# Tuning a nanobody against a mycobacterial monooxygenase

The target is an antibiotic biosynthesis monooxygenase from Mycobacteriaceae, possibly a single domain of it: MSSSVGLLVLLEAIRGKEQELSSFLSDSLESVVEEQGSSSWYAFRINQSQFGIYDTFAHESGRQAQLVGKVAETLGTRAEGLLASPPKIQPLEVLAFK

The starting binder is a nanobody: QVQLQESGGGLVQAGGSLTLSCAVSGLTSSLFPMGWFRQAPGKEREFVAAINYNGDKTYYTDSVKGRFTISRDNAKNTVFLQMNSLKPEDTAVYYCAAGWQVIDDDPGNPQWYAYWGQGTQVTVSS

Backbone model:
């Protein structure tokens, strides 16, 4: 399994919507991400209101497909009432993996 | 379904003004940066202007600074480009785009825009 590029997505929950965002990430988004063919993907919680997604791809084309695919659409529609600010993304290079 | 639809283009004499509008549906515009790009015949698509999710920050390519103003009305899911003091070199198809907020601000990079309108033609005659 090859991973050369990644995408970090940071999410800030609206006050009072933290548990709903947590459930959205663990239940609703996981199946959509699997359709996009990521090499690895993680949804995580940093603290009370801050969450994130990290996925990796073998090639840039996979990362680009993620940015315009069903994950993007789901975040832009289903997450509307859950986020206090826009998702923030950071493309990155994977230096090592196991 | 996410859709962006531009309107307001047309033919205008040099020195004139136009207002472009972009109606956004299927997307909560208040969560996304928005931008305008343009493409003249035989040229690559180029960045014109961008605005962050709540309108607090705007960005412009140098050739339009002071002449163009981007704005948004999030209650109506609409983005605008007010174009004043138009020049023949502003002739192009203008595209509205919805993108992602990149942590290291890069609003002029089309790679970070996921959704695009079909474009509206602006023609500036001398």
């Amino acid at each position: 399994m090859s991973s050369s590029v990644g995408l970090l997505v940071l999410l800030e929950a609206i006050r009072g919507k933290e548990q709903e965002l947590s459930s959205f990430l663990s239940d609703s988004l996981e199946s959509v991400v699997e359709e996009q063919g990521s090499s690895s993907w993680y949804a995580f919680r940093i603290n009370q209101s801050q969450f994130g997604i990290y996925d990796t791809f073998a090639h840039e084309s996979g990362r680009q497909a993620q940015l315009v695919g069903k994950v993007a659409e789901t975040l832009g529609t289903r997450a509307e009432g859950l986020l206090a600010s826009p998702p923030k993304i950071q493309p990155l290079e994977v230096l090592a993996f196991k | 379904q996410v859709q962006l639809q531009e309107s307001g283009g047309g033919l205008v004499q040099a020195g004139g003004s136009l207002t472009l509008s972009c109606a956004v549906s299927g997307l909560t515009s208040s969560l996304f940066p928005m931008g305008w790009f343009r493409q003249a015949p035989g040229k690559e698509r180029e960045f014109v202007a961008a605005i962050n999710y709540n309108g607090d920050k705007t960005y412009y390519t140098d050739s339009v600074k002071g002449r163009f103003t981007i704005s948004r009305d999030n209650a109506k899911n609409t983005v605008f480009l007010q174009m004043n003091s138009l020049k023949p070199e502003d002739t192009a198809v203008y595209y509205c785009a919805a993108g992602w907020q990149v942590i290291d601000d890069d609003p002029g990079n089309p790679q970070w825009y996921a959704y695009w309108g079909q474009g509206t033609q602006v023609t500036v005659s001398s």

The site has a helical side, spanning target residues E60 to E80, which leads through a loop at L83 to P87 into a strand at K88 to P91. The nanobody's CDR1 lies against target G76 and E80, and Y53 of CDR2 rests on target P86. CDR3 pairs with the strand and reaches across to target L67 and A72. Numbering is sequential along each chain and follows no antibody scheme.

Every structure and binding outcome here is computed, and none has been measured. Each candidate is compared with the parent sequence, meaning the best design so far.

## CDR1 and the target loop

L31F, in CDR1, is predicted to be advantageous. Leucine packs only against target E80, whereas phenylalanine also reaches A79, L83, S85 and P86. The broad ring probably covers more nonpolar surface where the helix gives way to the loop. Nearby, binder T28 trades its hydrogen bond to target E80 for a backbone bond to G76, and in CDR3, W100 and A114 settle against target L67. This candidate becomes the parent sequence.

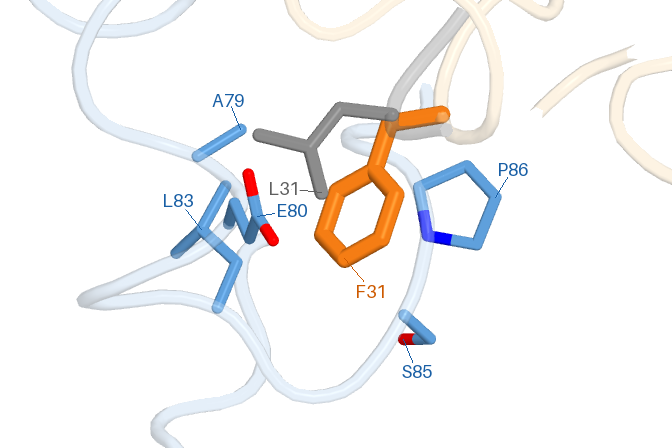
L31F beside target A79, E80, L83, S85 and P86, with the old side chain in gray, the new one in orange and target residues in blue. Throughout, dashed lines are the polar contacts of just the one model drawn; the description keeps to bonds found in a majority of the models.

## CDR3 and the neighboring CDR1 side chains

The CDR3 pair D104N+A114F is predicted to be damaging. Binder D104 has no lasting contact, and asparagine only grazes target Q90. At binder position 114, phenylalanine lies on target V68, where alanine lies on L67. CDR1 also shifts, with T28 losing its backbone bond to target G76. The added bulk may disturb the fit, though the two mutations cannot be judged separately.

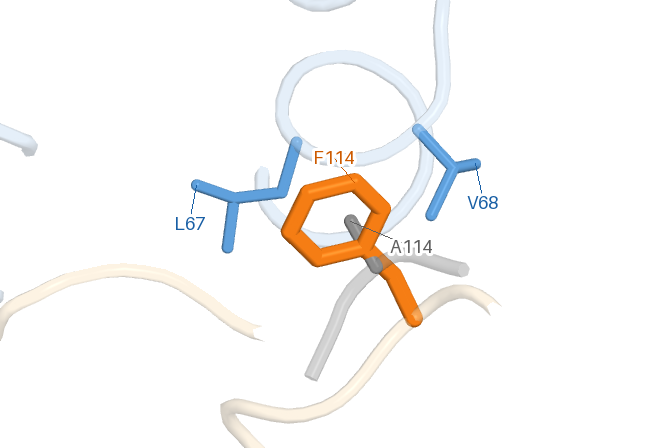
A114F with target L67 and V68.

For F32M+W100Y, the prediction is severely damaging. In the parent sequence, F32 of CDR1 sits on target G76 and P87. W100 of CDR3 packs among target L67, A72, P87 and I89 and hydrogen bonds to the L67 backbone. The candidate yields no reliable binding pose, so its contacts cannot be read. Changing both rings plausibly undermines the hydrophobic center of the interface.

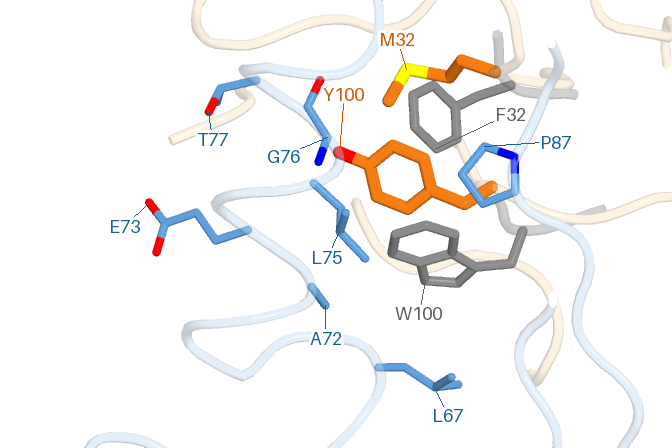
W100Y+F32M laid onto the parent sequence's pose, near target L67, A72, G76 and P87.

I103Q+Y115N, both in CDR3, is likewise predicted to be severely damaging. Binder I103 pairs its backbone with target I89 and packs along K88, I89 and Q90, while Y115 merely brushes the helical side. With polar amides at both positions, the nanobody cannot be placed with confidence. Losing the strand-friendly isoleucine is a reasonable suspect, but the tyrosine may matter too.

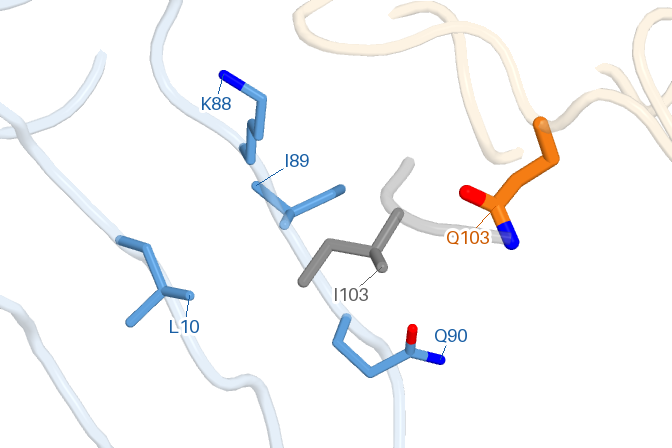
I103Q laid onto the parent sequence's pose, near target L10, K88, I89 and Q90.

F32Y adds just a hydroxyl to CDR1 and is predicted to be damaging. Tyrosine keeps the contact with target G76 but loses P87. Glycine has no side chain, so it leaves a flat spot well suited to a ring, and the surroundings seem to offer the hydroxyl no useful partner.

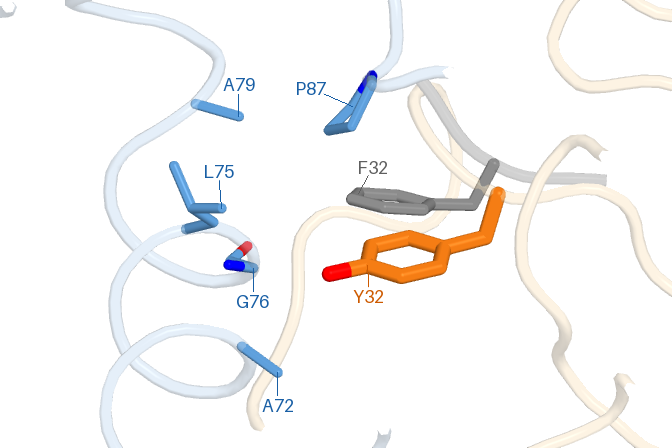
F32Y with target A72, L75, G76, A79 and P87.

On its own, W100K is predicted to be severely damaging. No dependable pose remains. A slender, charged lysine is unlikely to replace the broad indole among target L67, A72, P87 and I89, and burying its charge there would be costly.

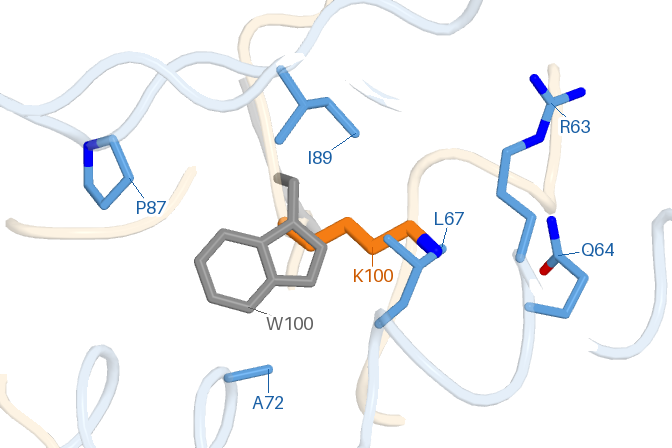
W100K laid onto the parent sequence's pose, near target L67, A72, P87 and I89.

V102I+D104E lengthens two CDR3 side chains, with an effect predicted to be severely damaging. Binder V102 packs against target I89, and D104 has no stable partner. The candidate has no trustworthy pose. Space beside the strand may be tight, but the contacts do not explain so large a loss from such conservative mutations.

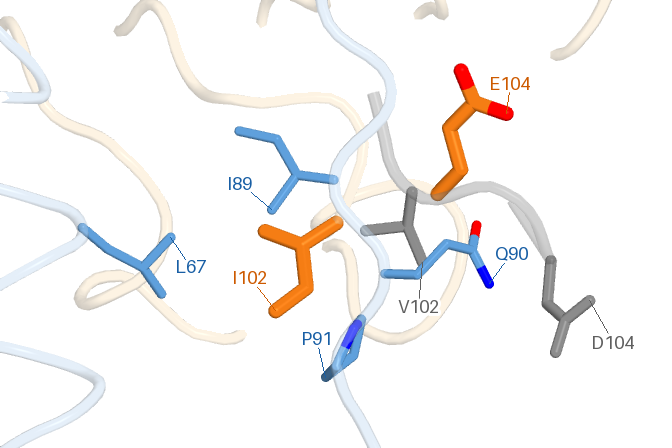
V102I+D104E with target L67, I89, Q90 and P91.

Back in CDR1, L27R is predicted to be damaging. Arginine lies on target G76, as leucine does, and gains no salt bridge. Binder T28 loses its backbone bond to G76, and F31 slips off target A79 and S85. Extra CDR3 packing on target K88 and L10 apparently fails to offset a less well seated CDR1.

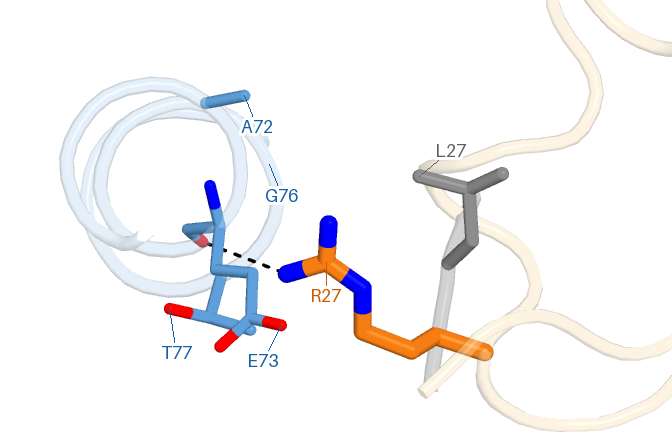
L27R with target A72, E73, G76 and T77.

The prediction for F32V is severely damaging. Valine holds neither target G76 nor P87, and the backbone bond from binder T28 to G76 also disappears. Valine is hydrophobic but probably too short to reach the surface. Together with F32Y, this suggests that the position needs both the reach of a ring and a nonpolar tip.

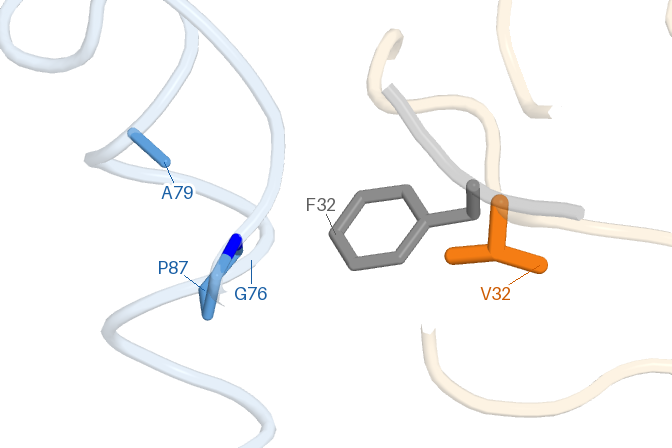
F32V with target G76, A79 and P87.

## Around the target's P86 and P87

F31I+Y53L, spanning CDR1 and CDR2, is predicted to be damaging. Isoleucine retains target A79 and P86 but gives up E80, L83 and S85. Leucine at binder position 53 still meets P86. The smaller footprint at position 31 is the visible loss, although tyrosine may also suit the proline better, since aromatic rings stack well on it.

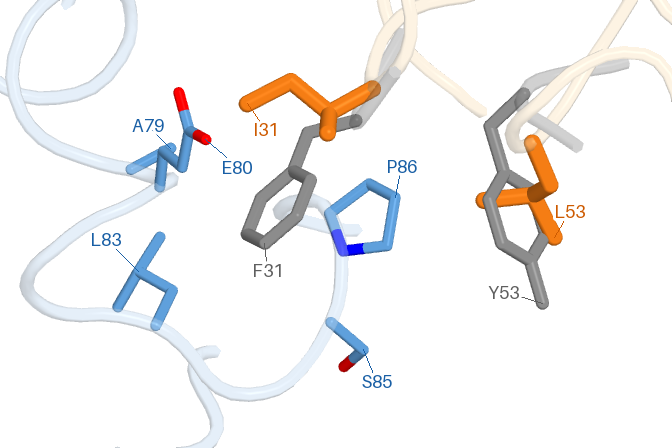
F31I+Y53L with target A79, E80, L83, S85 and P86.

W100F keeps an aromatic ring in CDR3 and is predicted to be severely damaging. Phenylalanine still packs against target L67, A72 and I89, but it misses P87 and has no NH to donate to the L67 backbone. Read alongside the lysine and tyrosine candidates, this suggests that tryptophan's size and well-placed hydrogen bond donor are needed together.

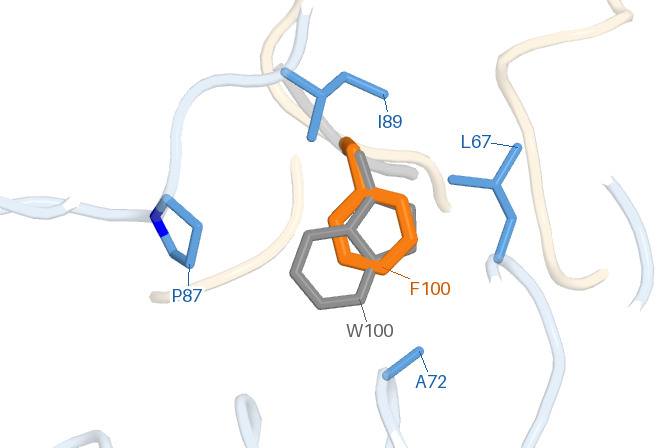
W100F with target L67, A72, P87 and I89.

With F31Q, the predicted effect is severely damaging. Glutamine packs only on target E80, leaving A79 and the loop. Binder T28 exchanges its backbone bond to target G76 for a hydrogen bond to E80, and binder D104 gains one to target Q90. Those polar contacts seem a poor substitute for nonpolar coverage of the loop.

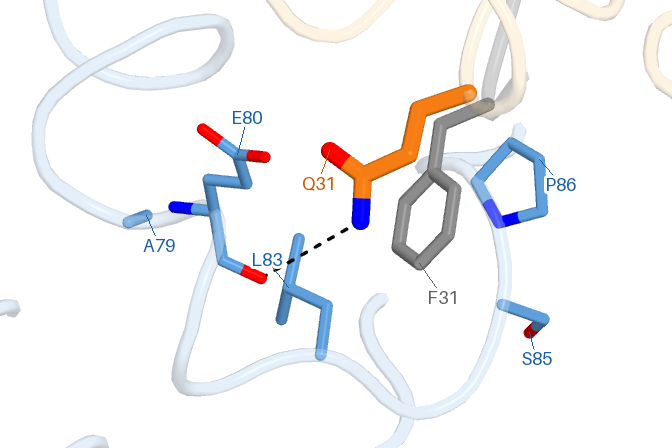
F31Q with target A79, E80, L83, S85 and P86.

## The helix end and the interface margins

T28S+S29F, in CDR1, is predicted to be advantageous. Serine 28 keeps threonine's backbone bond to target G76 and adds hydrogen bonds to the backbone of G76, T77, A79 and E80. Binder S30 gains a hydrogen bond to target E80, and F31 extends to target A84. Binder position 29 goes from no lasting contact to a light touch on E80.

Backbone groups at a helix end often lack partners, and without threonine's methyl group, serine may nestle close enough to cap them. The contacts point to position 28, but neither mutation is tested alone. Both join L31F in the new parent sequence.

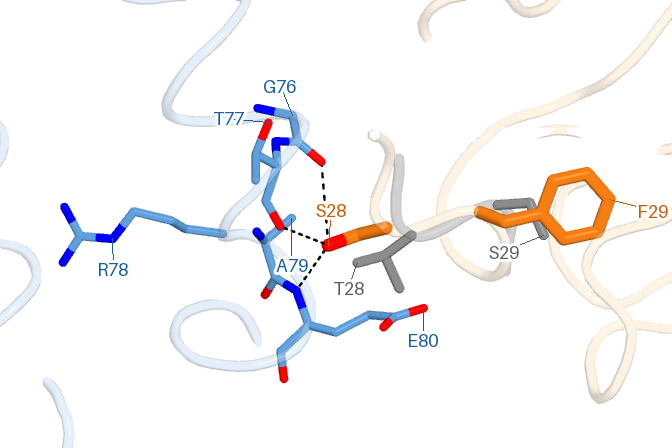
T28S+S29F with target G76, T77, R78, A79 and E80.

K57S+D105G, in CDR2 and CDR3, is predicted to be tolerated, with essentially no change. Neither position holds the target before or after, which probably explains the indifference. Binder F31 loses target A84 and binder Q111 loses its hydrogen bond to target E60, at no evident cost. The mutations are not carried forward.

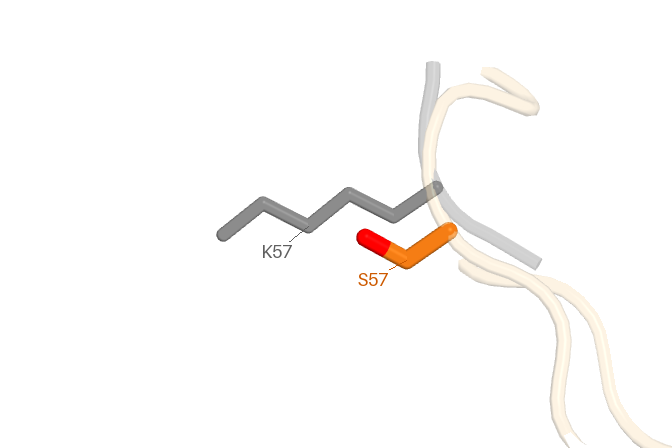
K57S, with no target residue close enough to be drawn.

The CDR1 pair G26Y+S28Q is predicted to be damaging. Binder G26 forms a backbone hydrogen bond to target T77, which tyrosine only skims. Glutamine 28 keeps the backbone bond to target G76 but loses serine's side-chain network, and binder S30 and F31 both let go of target E80. Glutamine may be too long to cap the helix, and losing glycine's flexibility may contribute.

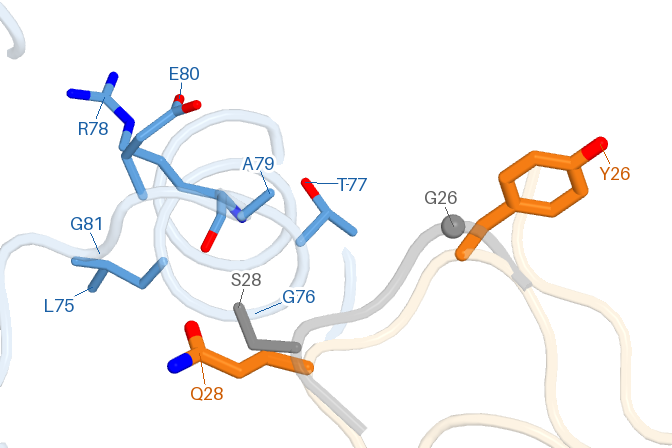
G26Y+S28Q with target G76, T77, A79 and E80.

F31L+I103M is predicted to be tolerated, about level with the parent sequence. Leucine 31 loses target L83 and A84 but holds A79, E80, S85 and P86, much more than it reaches in the starting design. Methionine 103 preserves the strand contacts and adds target L10, while binder F32 picks up target A79 and P87. These gains may offset the smaller side chain at 31, or the remodelled CDR1 may simply suit leucine better. The parent sequence stays.

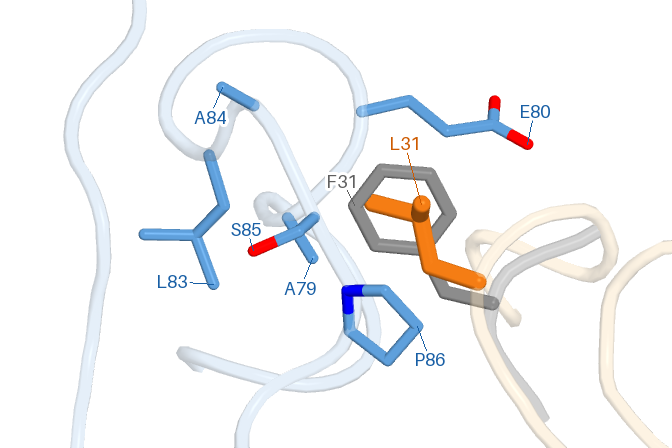
F31L with target A79, E80, L83, A84, S85 and P86.

S28N+F31L is predicted to be severely damaging. Asparagine retains only the backbone bond to target G76, and binder S30 loses its hydrogen bond to target E80. Leucine 31 now touches target L83, S85 and P86 but not A79 or E80. Because F31L is tolerated alongside S28 and I103M, losing the serine is a likely cause, perhaps compounded by losing the ring.

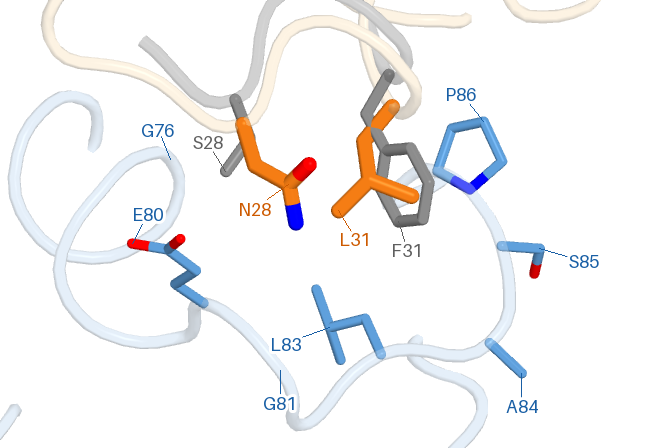
S28N+F31L with target G76, E80, L83, S85 and P86.

## What this target favors

The best design overall carries T28S+S29F+L31F. It is predicted to be strongly advantageous over the starting nanobody, and its interface is modelled with confidence.

Its sequence is: QVQLQESGGGLVQAGGSLTLSCAVSGLSFSFFPMGWFRQAPGKEREFVAAINYNGDKTYYTDSVKGRFTISRDNAKNTVFLQMNSLKPEDTAVYYCAAGWQVIDDDPGNPQWYAYWGQGTQVTVSS

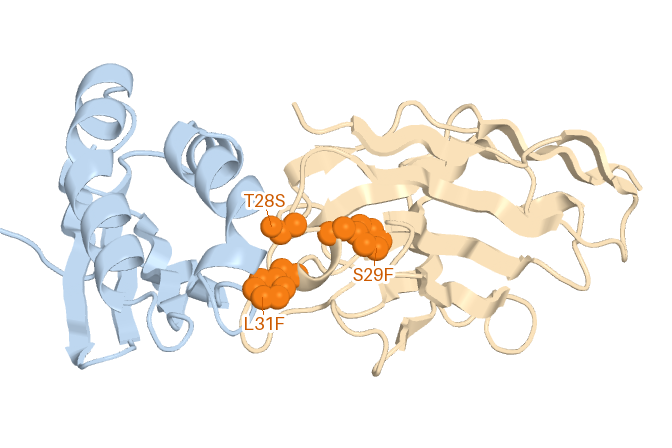
The whole final complex, with the target in pale blue, the binder in pale orange and the side chains that differ from the start as orange spheres.

In CDR1, the predictions favor a small hydroxyl side chain, serine, at position 28 to meet the target backbone from G76 to E80. Position 31 calls for a large nonpolar side chain over target A79 to P86, preferably phenylalanine, although leucine can serve in some contexts. Position 32 favors phenylalanine against target G76. F29 has little contact, and its own contribution is unresolved.

In CDR3, they favor tryptophan at 100, which packs between helix and strand and hydrogen bonds to the target's L67 backbone. Binder residues 101 to 103 should keep their pairing with target I89, with valine at 102 and a hydrophobic isoleucine or methionine at 103. Binder positions 57 and 105 appear to have more freedom.

The predictions argue against replacing W100, shrinking F32 or adding a hydroxyl to it, and placing glutamine at 31 or arginine at 27. Amides at 28 or 103 also fare poorly, though only in combination with other mutations. Overall, the modelled site favors closely fitted nonpolar side chains, with hydrogen bonds aimed at the target's exposed backbone.